The target was FliW from Paenibacillus, a flagellar assembly factor.

Target sequence: MLTQFNNMQISFQGNILGFEDLDIFQLESINDTPFAYLNSIENPEISFLTTTPFHWYKEYTLTLDQQAKRKLELEREEDVLVLNIVTLKEDLELSTINLLAPLLINIKHQSGIQYVFHEQTLYRTNHPLMKNTNKESQGD

The starting design was a 78-residue minibinder: PSRVLREFINELKRLNPKAVDAFVRFIPGGEPIAEAMEKAGISPEELMETLKEGLKKFKNSKEIKALLLYVIAYIYRQ

Here is the predicted structure of the unmutated complex.
């Protein structure tokens, strides 16, 4: 799933919240899963486990405002890869996905930002990864 | 397969050979998890317990944690 992007280097230019001193991350895909690590080139101890959010939350939607499109230098919407940070828990069943603040990657320019939804969204930083409430409603 | 993945598979084999059969059918083999468990003759609960036990020796492996998160998530979706 993410194997086509394995080893891609992405310039975030300090646009990851809390990590403004880091720029270049390299994508490390995890076999044929929807998971990948983003590993900092500048600080090898910093990495983020990420996943494609649409795999877990089929109704997850993202509309980019003009500021985000300009920061990404985005020419076409199909050039955007969306990755969301996963927080691993010691009990893996309790692991969460940050739907509030996706990472947006322009695969043509290899540039990225962390986008934060506006305060009126229902998306949160700690949605369960293991619960797919929309799957049960669609399975009827 | 990476060296750490091979070591993890060996640990699963020590714990429960049916778990190995299900795991390698799903992760490298691409078989749906329900079919992998059925062919291996292992229940979801038994597979889950074995994977969690095997993880104890691999808590520092980013690769094994991500693979197990993936497998466990698909077991829950059954």
């Amino acid at each position: 799933m993410l194997t086509q992007f394995n080893n891609m280097q992405i310039s975030f230019q300090g646009n990851i919240l809390g990590f403004e001193d880091l720029d270049i991350f390299q994508l490390e895909s995890i076999n044929d899963t929807p998971f990948a690590y983003l590993n900092s080139i500048e600080n090898p101890e910093i990495s983020f486990l990420t996943t494609t959010p649409f795999h877990w939350y089929k109704e997850y939607t993202l509309t980019l405002d003009q500021q985000a499109k300009r920061k990404l230098e985005l020419e076409r919407e199909e050039d955007v890869l969306v990755l969301n940070i996963v927080t691993l828990k010691e009990d893996l069943e309790l692991s969460t996905i940050n739907l509030l603040a996706p990472l947006l990657i322009n695969i043509k320019h290899q540039s990225g930002i962390q986008y934060v939804f506006h305060e009126q969204t229902l998306y949160r930083t700690n949605h369960p990864l293991m619960k797919n409430t929309n799957k049960e409603s669609q399975g009827d | 397969p990476s060296r750490v993945l091979r070591e993890f598979i060996n640990e699963l084999k020590r714990l429960n050979p049916k778990a190995v059969d299900a795991f390698v059918r799903f992760i490298p083999g691409g078989e749906p998890i329900a079919e992998a468990m059925e062919k291996a003759g292992i229940s979801p609960e038994e597979l889950m317990e074995t994977l969690k036990e095997g993880l104890k020796k691999f808590k520092n492996s980013k690769e094994i944690k991500a693979l197990l998160l993936y497998v466990i998530a698909y077991i829950y979706r059954q």

The site on FliW combined nonpolar and aromatic side chains (Ile30, Phe35, Tyr37, Trp56, Leu88, Leu92, Leu129 and Met130) with polar and acidic ones, including Asp32, Ser47 and Glu93. The starting binder met it mainly through helix 5, from Lys62 to Tyr76, with Lys52 and Leu55 reaching over from helix 4. All structures and outcomes here were computed, and no affinity measurement supports them. Each design was made by substituting binder residues in the best design so far, and was compared with it.

Ile72Val performed about the same as the start in silico. In helix 5, isoleucine had rested against the target's Leu92 and Met130, while the shorter valine touched Glu93 and Met130. Binder Leu55 also lost target Leu92, and binder Leu69 lost Met130. This packing apparently had some slack. Isoleucine stayed.

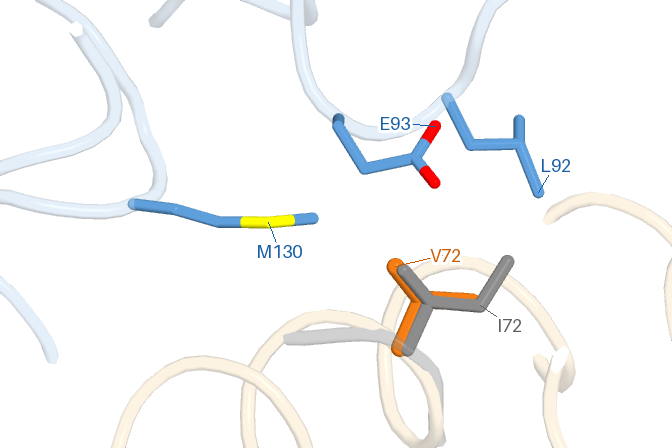
Ile72Val, with the old side chain in gray, the new one in orange, and target Leu92, Glu93 and Met130 in blue. In every panel, a dashed line is a polar contact in that particular model; the text follows the consensus of the predictions, so the two can differ.

Met48Ile/Arg77Asn outperformed the start by a wide margin in silico and became the best design so far. Position 48, in helix 4, only grazed target Glu93 before and after. Arg77 had brushed the target's His55 and Trp56, whereas Asn77 hydrogen-bonded to the backbone of target Leu129 and Lys131, and neighboring Tyr76 gained target Thr133. A short amide suits exposed backbone, making Asn77 the likelier contributor, although this design did not separate the substitutions.

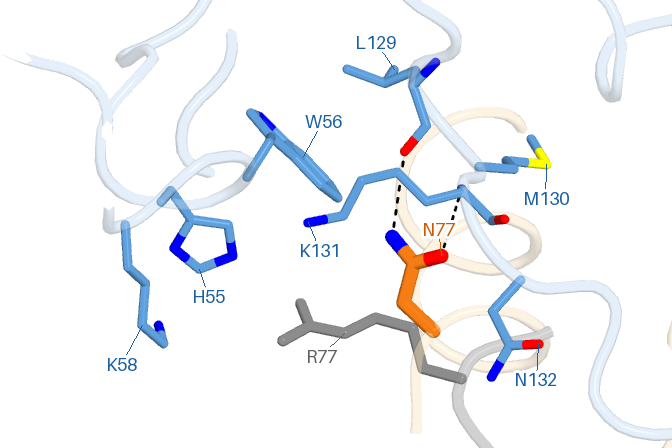
Arg77Asn beside target His55, Trp56 and Leu129 to Asn132.

Ile48Gly/Leu67Tyr underperformed in silico and was dropped. Tyr67, in helix 5, kept leucine's contacts with target Ile30 and Asn31, and added Thr33 and a hydrogen bond to the Asn31 backbone. Gly48 had no lasting contact with FliW. Glycine may have destabilized helix 4, or the ring may have suited this target loop poorly despite its added contacts.

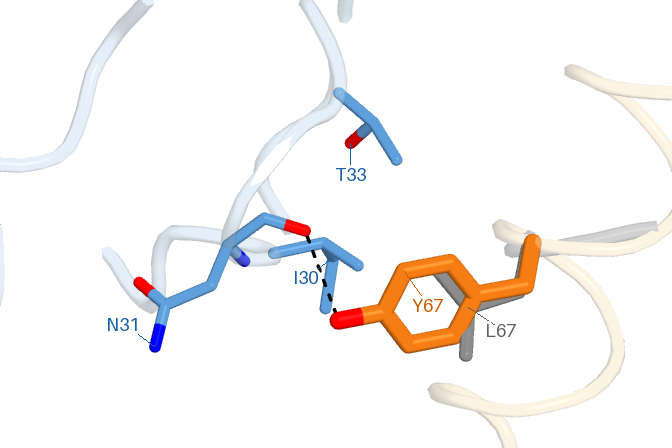
Leu67Tyr with target Ile30, Asn31 and Thr33.

Ile75Leu/Asn77Glu also underperformed in silico. Neither side chain at 75 steadily engaged the target. Glu77 lost the hydrogen bonds to target Leu129 and Lys131 and merely skimmed Asn132, plausibly because a carboxylate cannot donate to backbone carbonyls. Elsewhere, binder Tyr74 left target His55 and Trp56, while binder Lys59 gained a salt bridge to target Glu90. Neither substitution was kept.

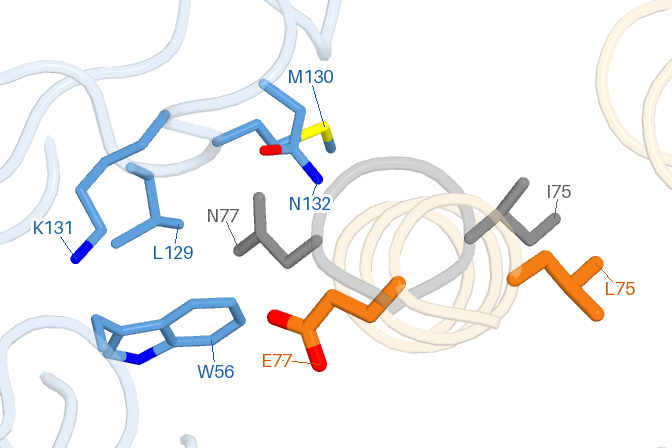
Ile75Leu/Asn77Glu with target Trp56 and Leu129 to Asn132.

Ala73Arg underperformed severely in silico and was discarded. Alanine had sat against target Trp56 and Met130, and the variant could not be placed reliably on FliW. The likely reason was that a long, charged side chain did not fit where the helix closely approached a nonpolar surface.

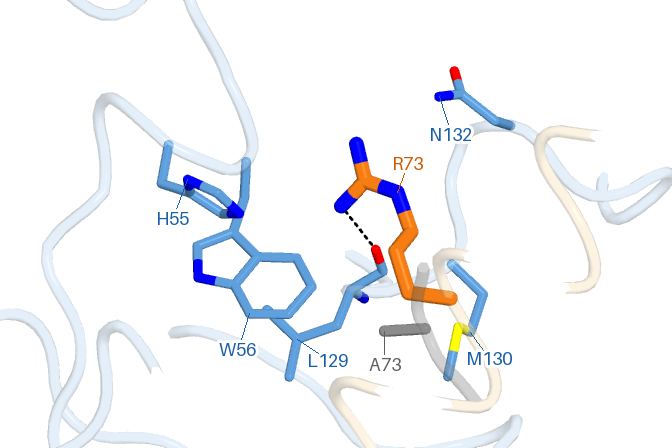
Ala73Arg with target His55, Trp56, Leu129 and Met130.

With Leu67Phe, the binder underperformed in silico, so leucine remained. The ring kept target Ile30 but exchanged Asn31 for Thr33, and binder Tyr74 lost its hold on target His55 and Trp56. Together with the tyrosine design, this suggested that an aromatic ring was a poor match at 67.

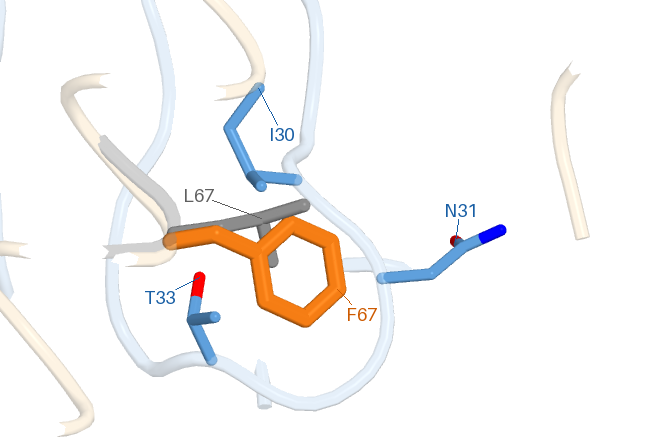
Leu67Phe beside target Ile30, Asn31 and Thr33.

Leu55Phe/Lys62Gln greatly underperformed in silico and was set aside. Leu55 had only brushed target Leu92, but Lys62 had lain against target Tyr37, made a backbone hydrogen bond with it, and hydrogen-bonded to Asn39 and Ser47. No dependable arrangement emerged for the variant. Disturbing that network was a plausible cause, though added bulk at 55 could not be excluded.

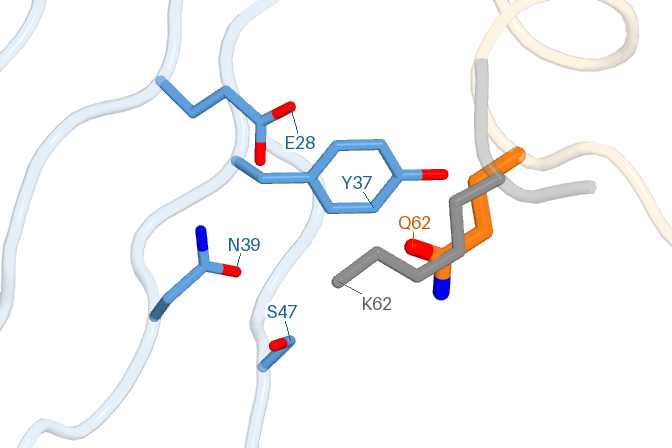
Lys62Gln with target Glu28, Tyr37, Asn39 and Ser47.

Leu67Lys strongly outperformed the best design so far in silico and was carried forward. Lysine kept target Ile30 and gave up Asn31, while binder Ile27 gained target Asp32 and binder Ala66 gained target Phe35. Lysine can pack with its hydrocarbon stem while its charged tip stays in water, which may have suited a loop bearing acidic Asp32. It formed no salt bridge, however, and the contacts only partly explained so large a gain.

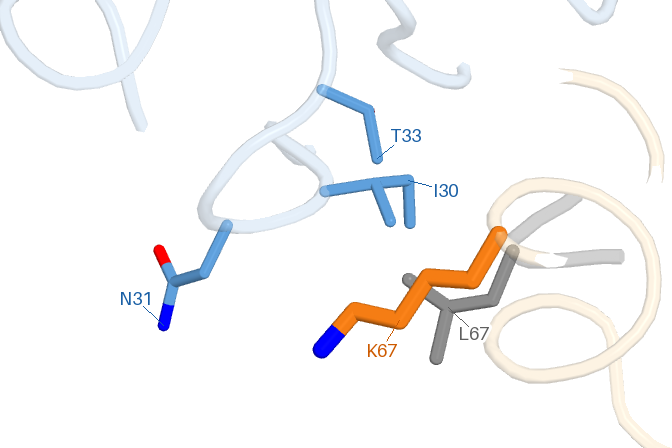
Leu67Lys with target Ile30, Asn31 and Thr33.

Pro28Asn/Lys62Asp underperformed heavily in silico and was not retained. Pro28, in a binder loop, had lightly touched target Asp32, while Lys62 had engaged target Tyr37, Asn39 and Ser47. The variant's position on FliW was uncertain. Aspartate shortened the side chain and reversed its charge near target Glu28, probably an unfavorable change, though removing proline may also have loosened the loop.

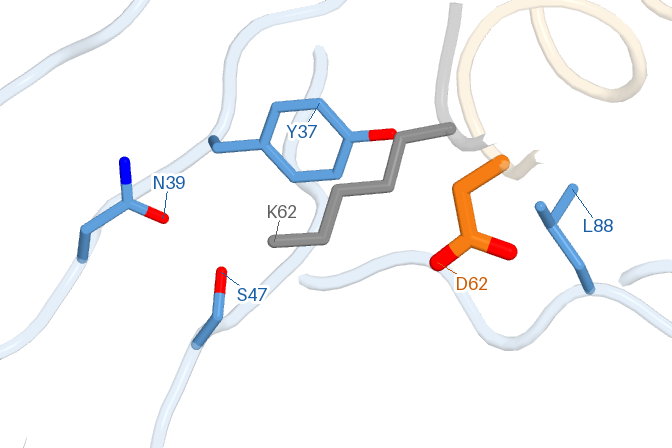
Lys62Asp with target Tyr37, Asn39, Ser47 and Leu88.

Lys65Thr/Leu68Val outperformed the best design so far in silico, and both helix 5 substitutions were kept. Lys65 had leaned on target Leu88, whereas threonine only skimmed Leu88 and Tyr37. Position 68 remained in faint contact with target Leu92. Binder Tyr74 lost its hydrogen bond to target His55 and its packing against His55 and Trp56, so these appeared dispensable. The contacts did not explain the improvement.

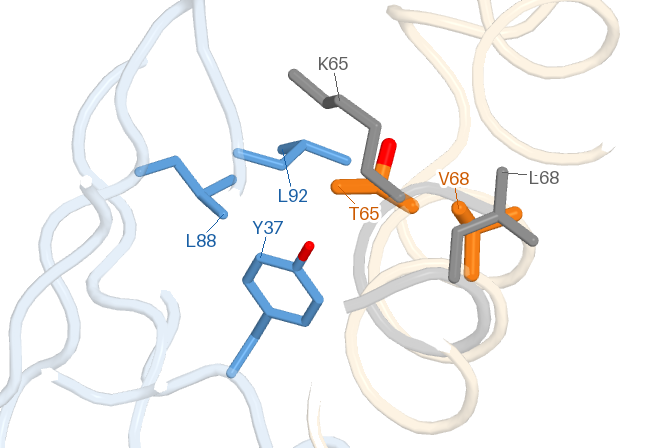
Lys65Thr/Leu68Val with target Tyr37, Leu88 and Leu92.

Tyr74Thr outperformed that design in silico and replaced it. The tyrosine had by then only grazed target His55, and threonine similarly grazed Trp56. Binder Lys62 lost its backbone hydrogen bond to target Tyr37. Removing a large, little-used ring may have helped, but no new interaction accounted for the result.

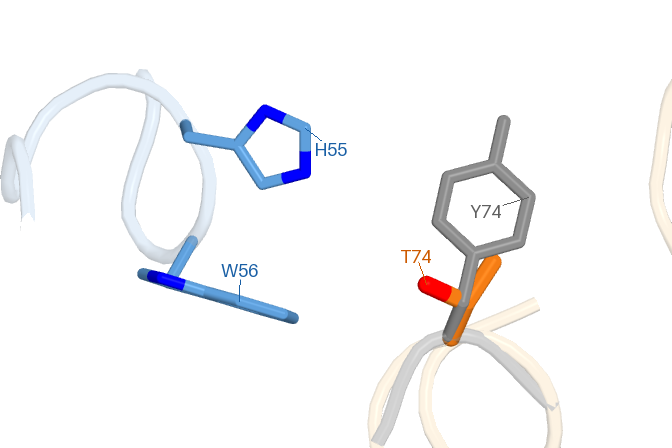
Tyr74Thr beside target His55 and Trp56.

Lys62Ile underperformed in silico, and lysine stayed. Isoleucine still lay against target Tyr37 but could form neither lysine's salt bridge to Glu28 nor its hydrogen bond to Asn39. Binder Lys67 also lost target Ile30. Made alone, this substitution suggested that position 62 needed its charged tip as well as its stem.

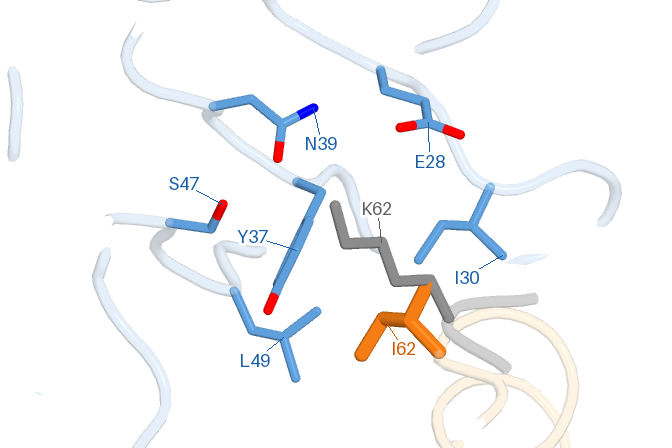
Lys62Ile with target Glu28, Ile30, Tyr37 and Asn39.

Gly29Gln left performance essentially unchanged in silico and was not adopted. Neither residue at this binder loop position made persistent contact with FliW, consistent with a tolerant position outside the interface.

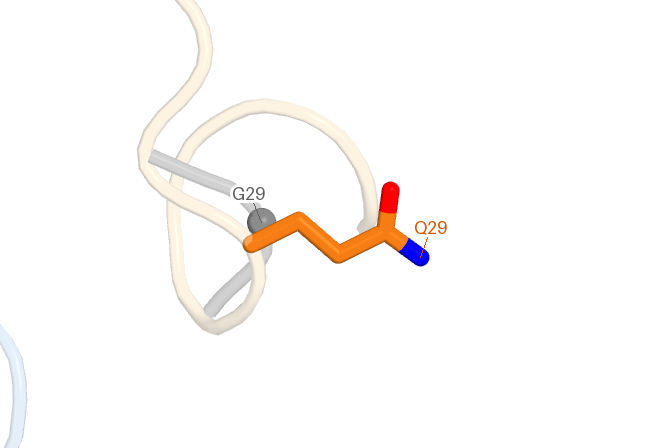
Gly29Gln, with no target residue near enough to be drawn.

Asn16Ser/Ile72Phe roughly matched the best design so far in silico and did not replace it. Loop position 16 had no stable target contact either way. Phe72 kept target Met130 and added Leu92, binder Leu69 gained both, and binder Tyr76 formed a backbone-to-backbone hydrogen bond with target Asn132. The extra contacts brought no clear predicted benefit.

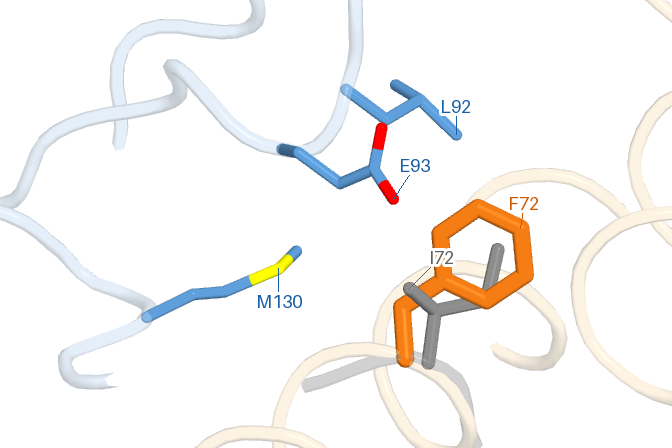
Ile72Phe with target Leu92, Glu93 and Met130.

Asn77Arg, which restored the starting residue, underperformed by a wide margin in silico. Asparagine had hydrogen-bonded to the backbone of target Leu129 and Lys131 and rested against Lys131. With arginine, this version of the binder had no trustworthy placement. The design isolated position 77 and supported the inference that the short amide drove the earlier gain from Met48Ile/Arg77Asn. Asparagine was retained.

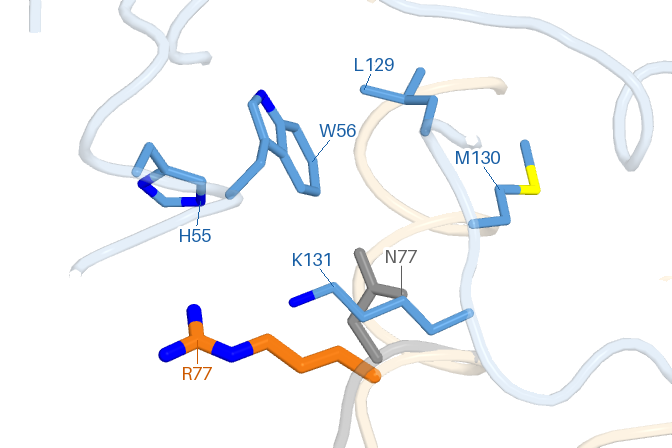
Asn77Arg laid onto the earlier design's pose, with target His55, Trp56 and Leu129 to Lys131.

Tyr76Lys came out about level in silico, so tyrosine remained. Tyrosine had hydrogen-bonded to target Glu93, touched Glu93, Met130 and Thr133, and made a backbone hydrogen bond with Asn132. Lysine kept Met130 and formed a salt bridge with Glu93, while binder Lys52 gained one with target Asp91. Charge pairing seemed to compensate for the lost ring contacts.

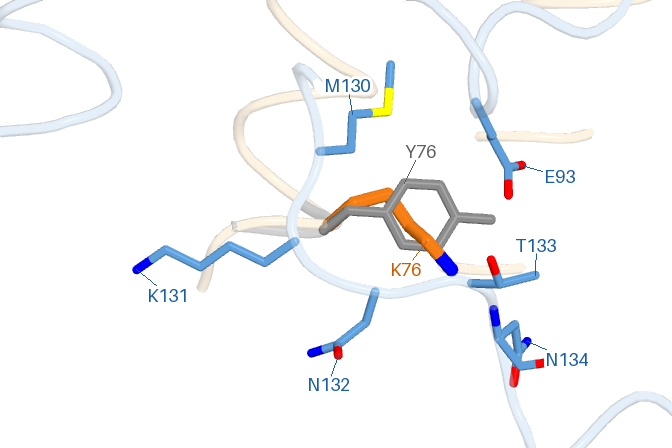
Tyr76Lys with target Glu93 and Met130 to Asn134.

Leu69Val made little difference in silico and was not kept. Valine preserved contact with target Phe35 and Leu88 but no longer reached Leu129, and binder Lys67 lost target Thr33. A smaller aliphatic side chain apparently sufficed in the middle of helix 5.

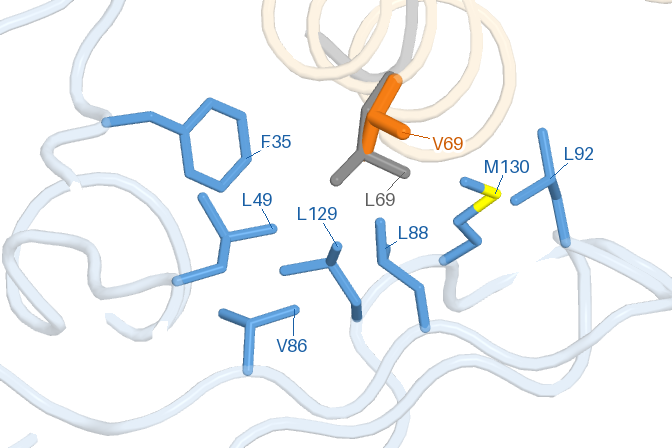
Leu69Val with target Phe35, Leu88, Leu92 and Leu129.

Ile72Tyr/Ala73Tyr underperformed in silico and was dropped. Tyr72 added target Leu92 and Glu93 to its Met130 contact, but Tyr73 kept only target Trp56, losing alanine's contacts with Leu129 and Met130. Binder Ile27 and Tyr76 lost target Asp32 and Thr133, respectively. Bulk at 73 may have propped the helix away, in keeping with the arginine result, although Tyr72 could have contributed.

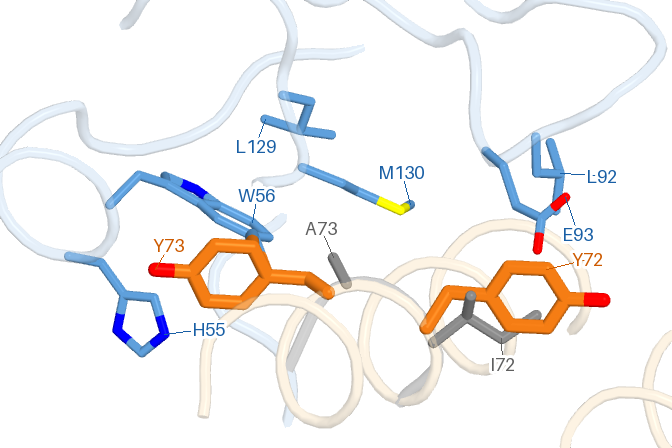
Ile72Tyr/Ala73Tyr with target Trp56, Leu92, Glu93, Leu129 and Met130.

Lys67Met/Ile72Trp underperformed in silico, leaving the best design so far in place. Met67 kept target Ile30 but lost Thr33. Trp72 spread from target Met130 onto Leu92 and Glu93, while binder Lys52 lost its salt bridge to Glu93 and binder Leu69 lost target Leu88. Crowding by the indole, the missing charge at 67, or both could have been responsible.

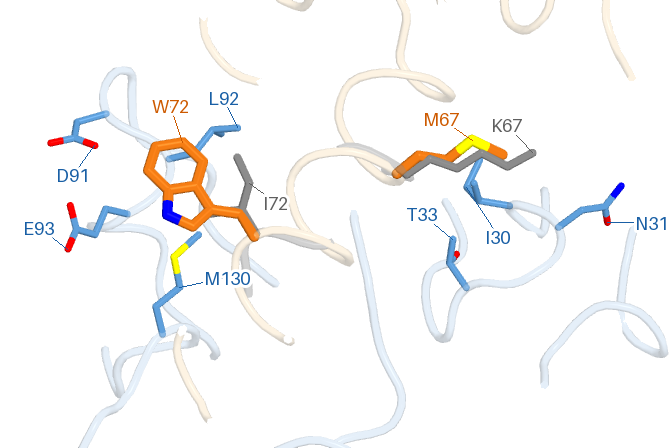
Lys67Met/Ile72Trp with target Ile30, Thr33, Leu92, Glu93 and Met130.

The best design overall carried Met48Ile/Lys65Thr/Leu67Lys/Leu68Val/Tyr74Thr/Arg77Asn. It far outperformed the start in silico, and its interface was predicted with confidence.

Final sequence: PSRVLREFINELKRLNPKAVDAFVRFIPGGEPIAEAMEKAGISPEELIETLKEGLKKFKNSKEITAKVLYVIATIYNQ

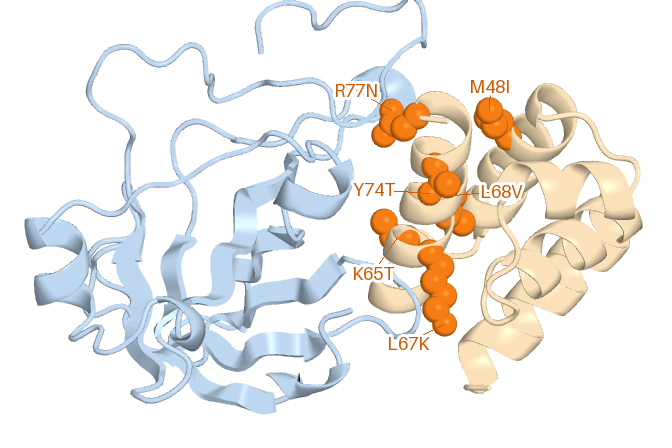
The whole final complex, with FliW in pale blue, the binder in pale orange, and side chains that differ from the start as orange spheres.

Against FliW, the predictions favored a helix with a compact nonpolar center and polar anchors at both ends. In the center, binder Ala66, Leu69 and Ala73 covered target Ile30, Phe35, Trp56, Leu88, Leu129 and Met130. Binder Tyr70, which was never varied, lay across target Asp32 to Phe35, His55 and Trp56. The favored anchors were lysine at 62, facing target Glu28, Tyr37 and Asn39, and asparagine at 77, bonding to the backbone of target Leu129 and Lys131. Lysine was also preferred at 67, as were smaller residues at 74 and, as a pair, at 65 and 68.

The predictions tolerated valine at 69, valine or phenylalanine at 72, and either tyrosine or lysine at 76 to partner target Glu93. They disfavored bulk at 73, arginine at 77, aromatic rings at 67 and loss of the lysine at 62. Glutamate at 77 and tyrosine or tryptophan at 72 also looked best avoided, with less certainty because each appeared only alongside another substitution.